Q: A helix in our target, a CBM21 domain-containing protein from Trichoplax, offers a tryptophan for a binder to lean on. The target sequence is: MQSPNDRNNPRTPTGGYNFNLSPDGSSHKQLKATFITPIYLRDFWDQLRQNCVKLENVVIDRLKCFATVKVKNLAYEKVVLIRYTLNDWRTYQDLPAYHLKDSNRGYADTFAFEFNVPDEEEIRQVQFAIAFRCAGQEFWDNNHNRNYCLQCIPIQDGHLFNNLVHNA

The starting design, a 77-residue minibinder, is: MDVDVDDDTEDDESLIFALLVFLIPTIVGYIKNFFDGDGEYLFEDDEELLEFILDEIYDIIKFIKLILERFEERDED

A model of the two together, with the target as the first chain:
């Protein structure tokens, strides 16, 4: 069983909030990224060069996550997989990313993925890393051994822009 | 002619607004990050650089279009 570096994220407390905010048990939680959107990093392209794969953009809509991934154009055949967990790496699933049509630029190529987090009370966060298989090699973007983490937080009435407060 | 208070109305407006607010900072971040650190982009002139930036912005727009199409393809009644 392989897991990309399971570490707690001390920046994002996993307790102290009441995750069960709705009296009727309906979906009143949303995902919140615990990381800076990677395209804003000053060394994004350097990290892509070094690791051959890098998460680029993330868009979150409540419990839905849409994202893009840049890969180096090392060979014609490319496979991009998202390995994610809903239970702190006790189990995981692999999700294939799909090629973004007409995005090959010679230097790099763009893939996209999407997933929906089940609205279940046990799910407190989603953690993931990205695998890129190309030219007989396998490369990983695991967010500097921390993995990417999306926290489940309560939706507050009238606060549709929680993700906007993170980074410009 | 009843506008039901189902989940679609608020979710669609929230998604569209989040995408618009995400789009502008993403484009700004992409341009800013590109100029800060990538000496290996051997651009011979400003036209090559502009073309690269526009291509990447176009890919972001394609991604947003795919997200919007995903919402149209969902068949939740």
């Amino acid at each position: 069983m392989q897991s990309p570096n399971d570490r707690n994220n001390p920046r994002t407390p996993t307790g102290g909030y009441n995750f069960n905010l709705s009296p009727d048990g309906s979906s009143h939680k949303q995902l919140k990224a615990t990381f800076i959107t990677p395209i804003y990093l000053r060394d994004f392209w350097d990290q892509l060069r070094q690791n051959c794969v890098k998460l680029e953009n993330v868009v979150i809509d409540r419990l839905k996550c849409f994202a893009t991934v840049k890969v180096k154009n090392l060979a014609y055949e490319k496979v991009v997989l998202i390995r994610y967990t809903l239970n702190d790496w006790r189990t995981y699933q692999d999700l294939p990313a799909y090629h973004l049509k007409d995005s090959n630029r010679g230097y790099a190529d763009t893939f996209a993925f999407e997933f929906n987090v089940p609205d279940e009370e046990e799910i407190r966060q989603v953690q993931f890393a990205i695998a890129f298989r190309c030219a007989g090699q396998e490369f990983w973007d695991n967010n500097h051994n921390r993995n990417y983490c999306l926290q489940c937080i309560p939706i507050q009435d009238g606060h549709l822009f929680n993700n906007l407060v993170h980074n410009a | 002619m009843d506008v039901d208070v189902d989940d679609d109305t608020e979710d669609d407006e929230s998604l569209i607004f989040a995408l618009l607010v995400f789009l502008i900072p993403t484009i700004v971040g992409y341009i800013k990050n590109f100029f800060d650190g990538d000496g290996e982009y051997l651009f011979e002139d400003d036209e090559e650089l502009l073309e690269f930036i526009l291509d990447e912005i176009y890919d972001i727009i394609k991604f947003i279009k795919l997200i919007l199409e995903r919402f149209e393809e969902r068949d939740e009644d």

How do they meet?

A: All structures and outcomes here are computed predictions, not measurements. The binder's first helix lies against target Ile39, Tyr40 and Trp45, while its third crosses the strands bearing target Val59 and Phe66.

Q: What does L15K+F71W do to the binder?

A: Predicted binding is about unchanged. Binder Leu15 has no steady contact, and lysine only grazes target Asp61. Trp71, in the third helix, rests on target Asp61 and Phe66 just as phenylalanine does, so the larger ring finds no new partner.

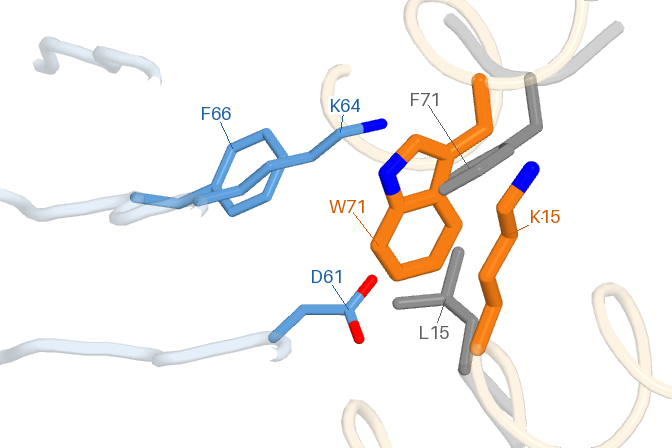
F71W and L15K beside target Asp61, Lys64 and Phe66, with old side chains gray, new ones orange and target residues blue. Each close-up shows one of several predicted models, with close polar atoms joined by dashes; the discussion ignores those that don't recur across predictions.

Q: And F17M+T26V+K62R?

A: This variant is predicted to bind worse, and its placement is uncertain. Originally, binder Phe17 meets target Phe161, Thr26 hydrogen-bonds through its backbone to target Tyr40, and Lys62 engages target Lys101 and Asp102. Any of the mutations could be responsible.

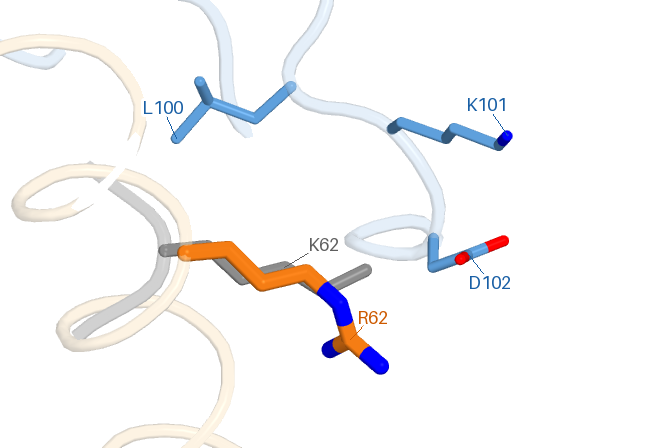
K62R near target Leu100, Lys101 and Asp102.

Q: What about D7R+F71Y?

A: It is predicted to bind better and becomes the best design so far. Binder Tyr71 keeps a ring against target Phe66, adds packing on Lys64 and hydrogen-bonds to Asp61. A hydroxyl suits that carboxylate and may explain the gain, since neither residue at binder loop position 7 makes steady contact, but the mutations are not separated.

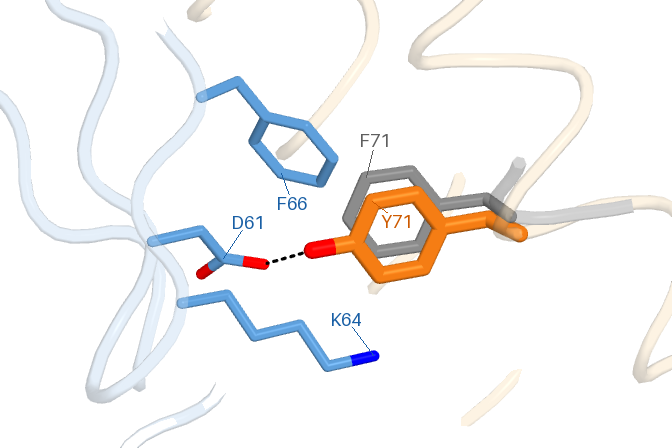
F71Y with target Asp61, Lys64 and Phe66.

Q: With those carried forward, how does L15F+L42F fare?

A: The prediction is worse binding. Binder Phe15 only brushes target Leu160. In the second helix, Leu42 packs against target Trp45, and phenylalanine loses that contact, perhaps because its rigid ring fits less easily.

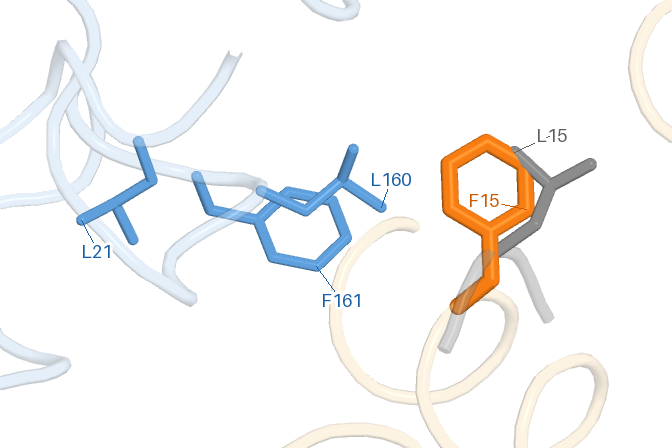
L15F near target Leu21, Leu160 and Phe161.

Q: What happens with F22W+Y30M?

A: Predicted binding stays about level. In the first helix, Trp22 keeps phenylalanine's contacts with target Asn57 and Val59 and reaches Leu164. Met30 retains target Ile39 but gives up tyrosine's packing on Trp45 and hydrogen bond to Glu56. Gains and losses may cancel.

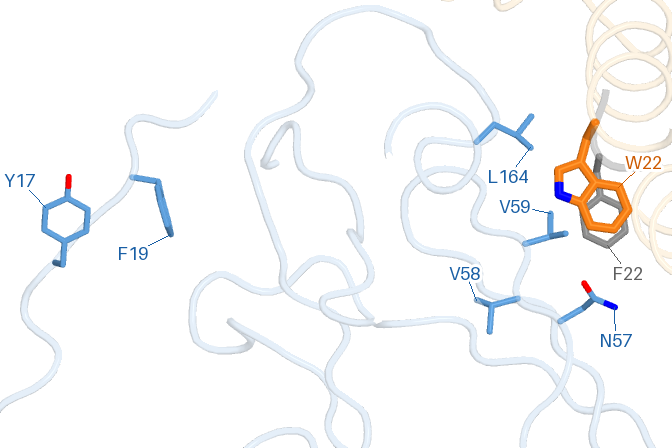
F22W among target Asn57, Val59 and Leu164.

Q: And L15Y+Y41Q?

A: The pair is predicted to bind worse. Binder position 15 has no steady partner either way. Binder Tyr41 both packs on target Trp45 and hydrogen-bonds to its backbone, while glutamine does neither, making this the likelier cause.

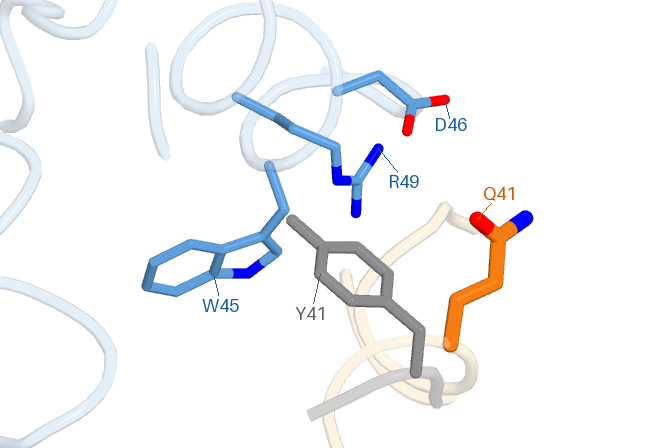
Y41Q beside target Trp45, Asp46 and Arg49.

Q: How about F22W+G37Q?

A: There is little predicted change. Binder Trp22 adds a hydrogen bond to target Asn57, and Gln37, in a loop, only skims target Arg42 and Trp45. Meanwhile binder Asp38 loses its hold on target Trp45 and Asp46, possibly offsetting any benefit.

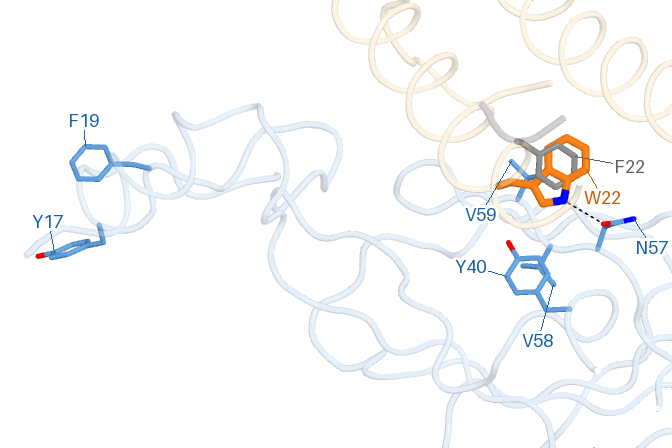
F22W next to target Asn57, Val58 and Val59.

Q: What comes of D36W+F63L+L66K?

A: It is predicted to bind far worse, with no reliable placement. Beforehand, binder Asp36 makes a backbone hydrogen bond to target Arg42, Phe63 covers target Phe66, Ala67, Thr68 and Ala112, and Leu66 meets target Tyr98. Shrinking one hydrophobic side chain and charging another plausibly undermines the third helix's grip, though D36W may contribute.

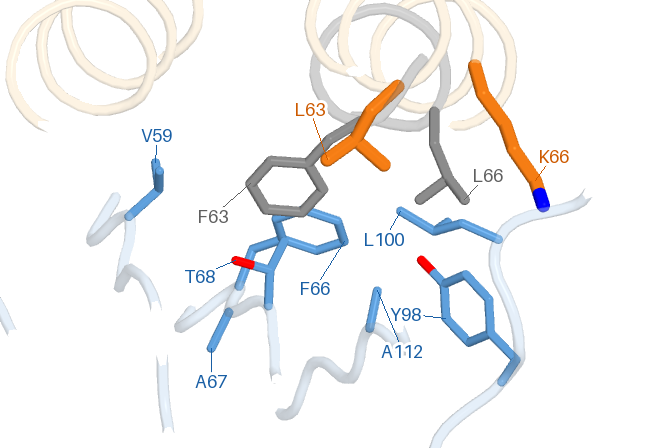
F63L and L66K facing target Phe66, Thr68, Tyr98 and Ala112.

Q: And V21F+D55I+F63I?

A: Far worse binding is predicted here too. Binder Phe21 gains contact with target Leu164, but Ile55 cannot keep aspartate's salt bridge to target Arg105. Binder Ile63 touches only target Thr68 and Leu100, leaving the broad patch that phenylalanine covers. Both replacements of Phe63 accompany large setbacks, suggesting its ring matters, although neither is isolated.

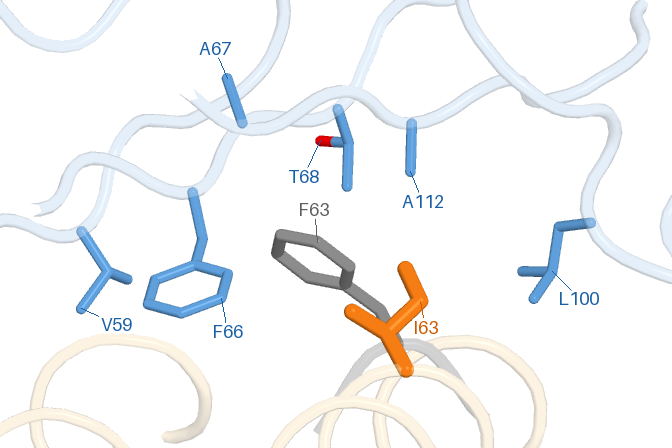
F63I near target Phe66, Thr68, Leu100 and Ala112.

Q: What does A18S+Y30L change?

A: Predicted binding hardly moves. Binder Ser18 lightly touches target Val59 and Ile60, while Leu30 loses tyrosine's contacts with target Ile39, Trp45 and Glu56. The contacts do not explain why this costs so little, though the methionine variant also suggests Tyr30 is replaceable here.

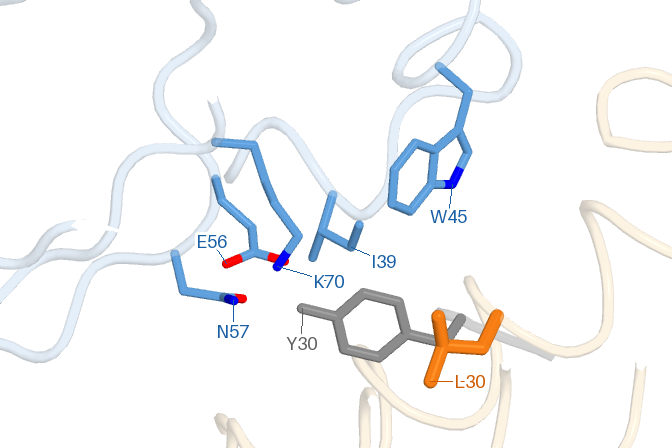
Y30L near target Ile39, Trp45 and Glu56.

Q: And K32Y+K62V?

A: The variant is predicted to bind about as well. Binder position 32 loses a faint contact with target Arg42. Val62 keeps target Leu100 but drops lysine's hydrogen bonds to the backbone of Lys101 and Asp102, along with a likely repulsion from Arg105. The binder shifts and its Asp59 pairs with target Lys70, which may compensate.

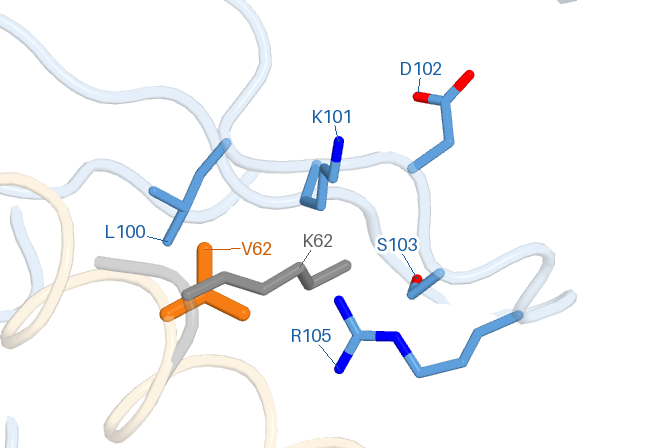
K62V beside target Leu100, Lys101, Asp102 and Arg105.

Q: What about A18S+F22N?

A: These mutations are predicted to make binding worse. Binder Ser18 just grazes target Leu164. Asn22 still touches target Val59 but loses phenylalanine's packing on Asn57. In this arrangement, the small amide seems to give up surface without earning a hydrogen bond.

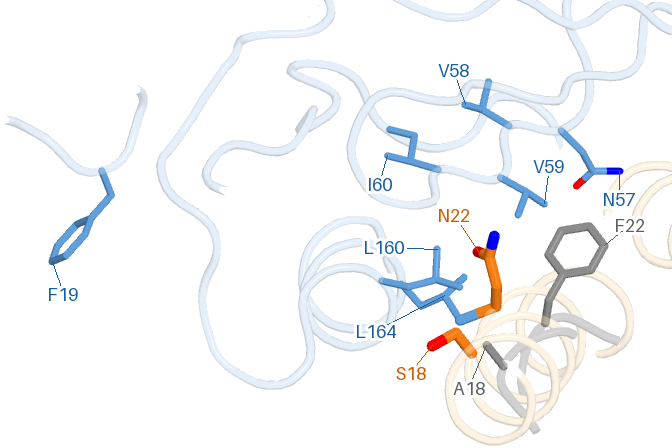
F22N and A18S near target Asn57, Val59 and Leu164.

Q: How does N33D+I67Y+Y71W do?

A: It is predicted to bind far worse, and no dependable pose emerges. Binder Asn33 normally hydrogen-bonds to the backbone of target Ile39 and packs on Trp45, and aspartate lacks its amide donor. Tyrosine may crowd target Val59 and Phe66, where binder Ile67 fits, and Trp71 lacks the hydroxyl suited to target Asp61. The blame cannot be divided.

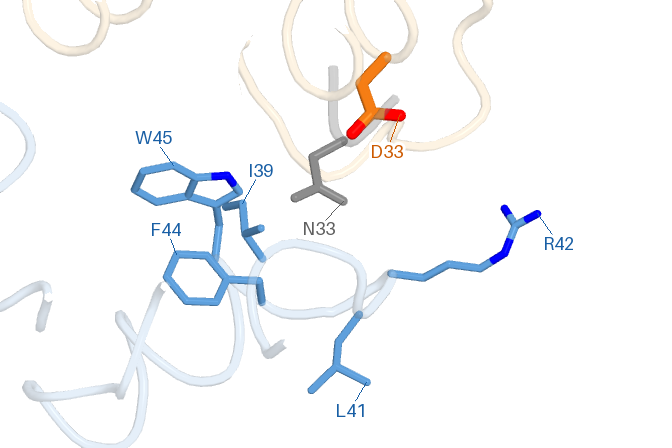
N33D, with the variant laid onto the earlier design's pose, near target Ile39, Arg42 and Trp45.

Q: And D11V+D36R+R70K?

A: Again the prediction is far worse binding. Binder Val11 forfeits aspartate's salt bridge to target Arg62, and Arg36 puts a positive charge against target Arg42. Binder Lys70 keeps the salt bridge to target Glu114 but loses arginine's packing on Phe66. The binder shifts, and poorer charge matching is a plausible cause.

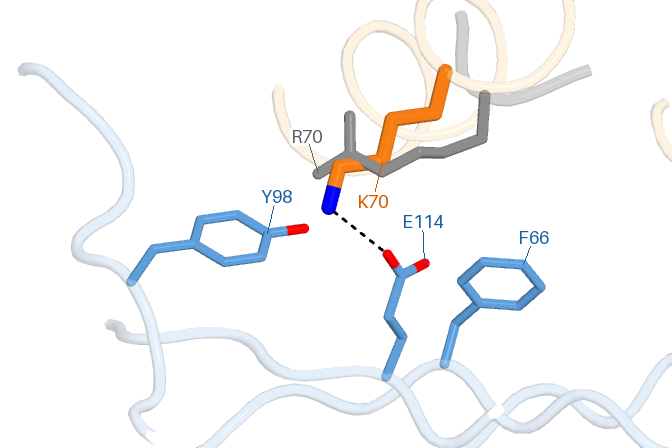
R70K with target Phe66, Tyr98 and Glu114.

Q: What does F22N+P25Q+I60F give?

A: It is predicted to bind better, and replaces the best design so far. The binder adopts a different pose, in which its Asn22 hydrogen-bonds to target Asn57 and packs on Phe66. Binder Pro25 contacts target Tyr40, whereas Gln25 packs on Asn57 and hydrogen-bonds to the backbone of Val58. Binder position 60 has no steady contact before or after.

Amides suit these polar strand groups, and removing proline may let the first helix settle differently. Since F22N also appears in a poorer variant, its value probably depends on its companions and the pose.

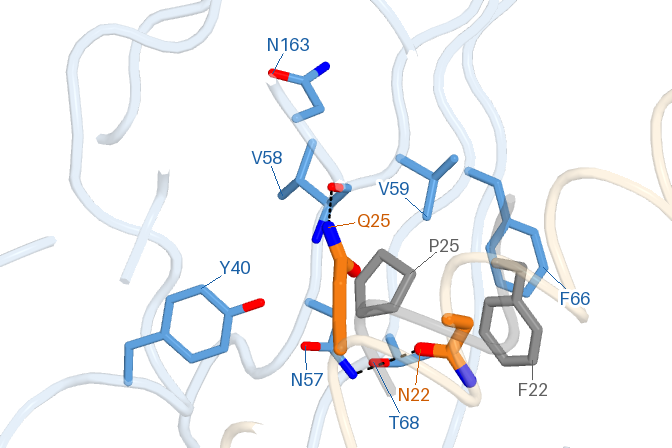
P25Q and F22N, with the old binder laid onto the new pose, near target Asn57, Val58 and Phe66.

Q: Building on that, what about N33A+F43A?

A: It is predicted to bind worse. Binder Ala33 cannot make asparagine's hydrogen bond to the backbone of target Ile39 and scarcely reaches Trp45. Ala43, in a loop, loses a slight contact with the same tryptophan. The binder shifts, pulling its Leu15 and Ala18 off target Phe66. Asn33 looks like the greater loss.

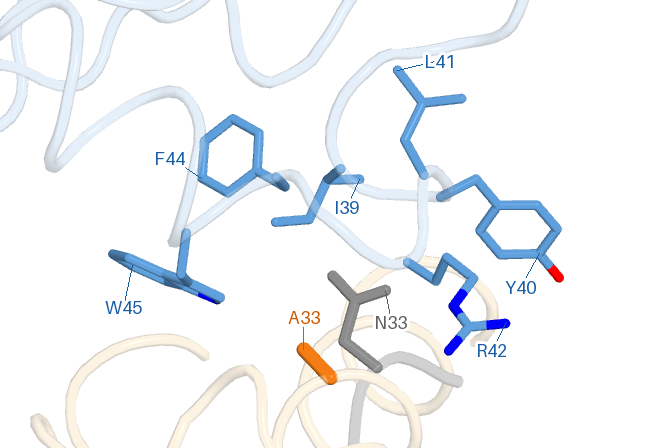
N33A beside target Ile39, Arg42 and Trp45.

Q: Which design comes out best overall?

A: The one carrying D7R+F22N+P25Q+I60F+F71Y, which is predicted to bind far better than the start, with a confidently modelled interface. Its sequence is: MDVDVDRDTEDDESLIFALLVNLIQTIVGYIKNFFDGDGEYLFEDDEELLEFILDEIYDFIKFIKLILERYEERDED

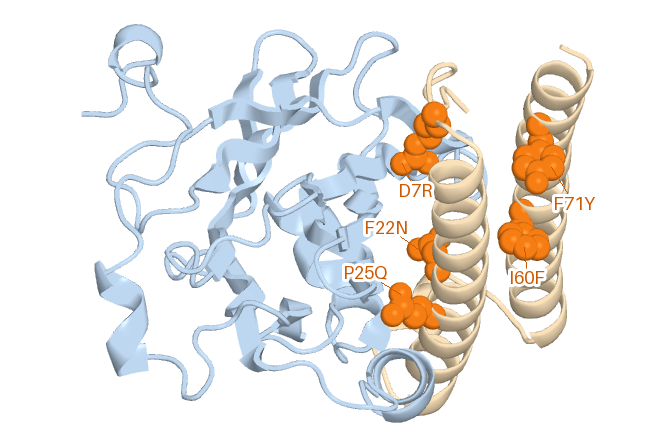
The final complex, with the target pale blue, the binder pale orange and side chains that differ from the start as orange spheres.

Q: What does this target want from a binder?

A: The predictions favor a well-covered target Trp45, met in the final pose by binder Tyr30, Asn33, Asp38 and Leu42, with the Asn33 amide bonding to the nearby backbone. They favor amides at binder positions 22 and 25 for target Asn57 and Val58, and nonpolar residues at 15, 18 and 19 against target Phe66. That ring meets the third helix in the earlier pose, so the value of residues such as binder Tyr71 may depend on orientation.

Complementary charges line the site. Binder Asp11 pairs with target Lys64, Asp36 with Arg42, Glu51 and Asp55 with Arg105, Glu56 with Lys101, and Arg7 with Glu114.

The predictions discourage removing acids that face target arginines, replacing binder Asn33, Tyr41 or Leu42, and trading the ring of binder Phe63 for an aliphatic side chain, though each lesson comes from combined mutations. Extra bulk without a well-matched partner brings no evident predicted gain.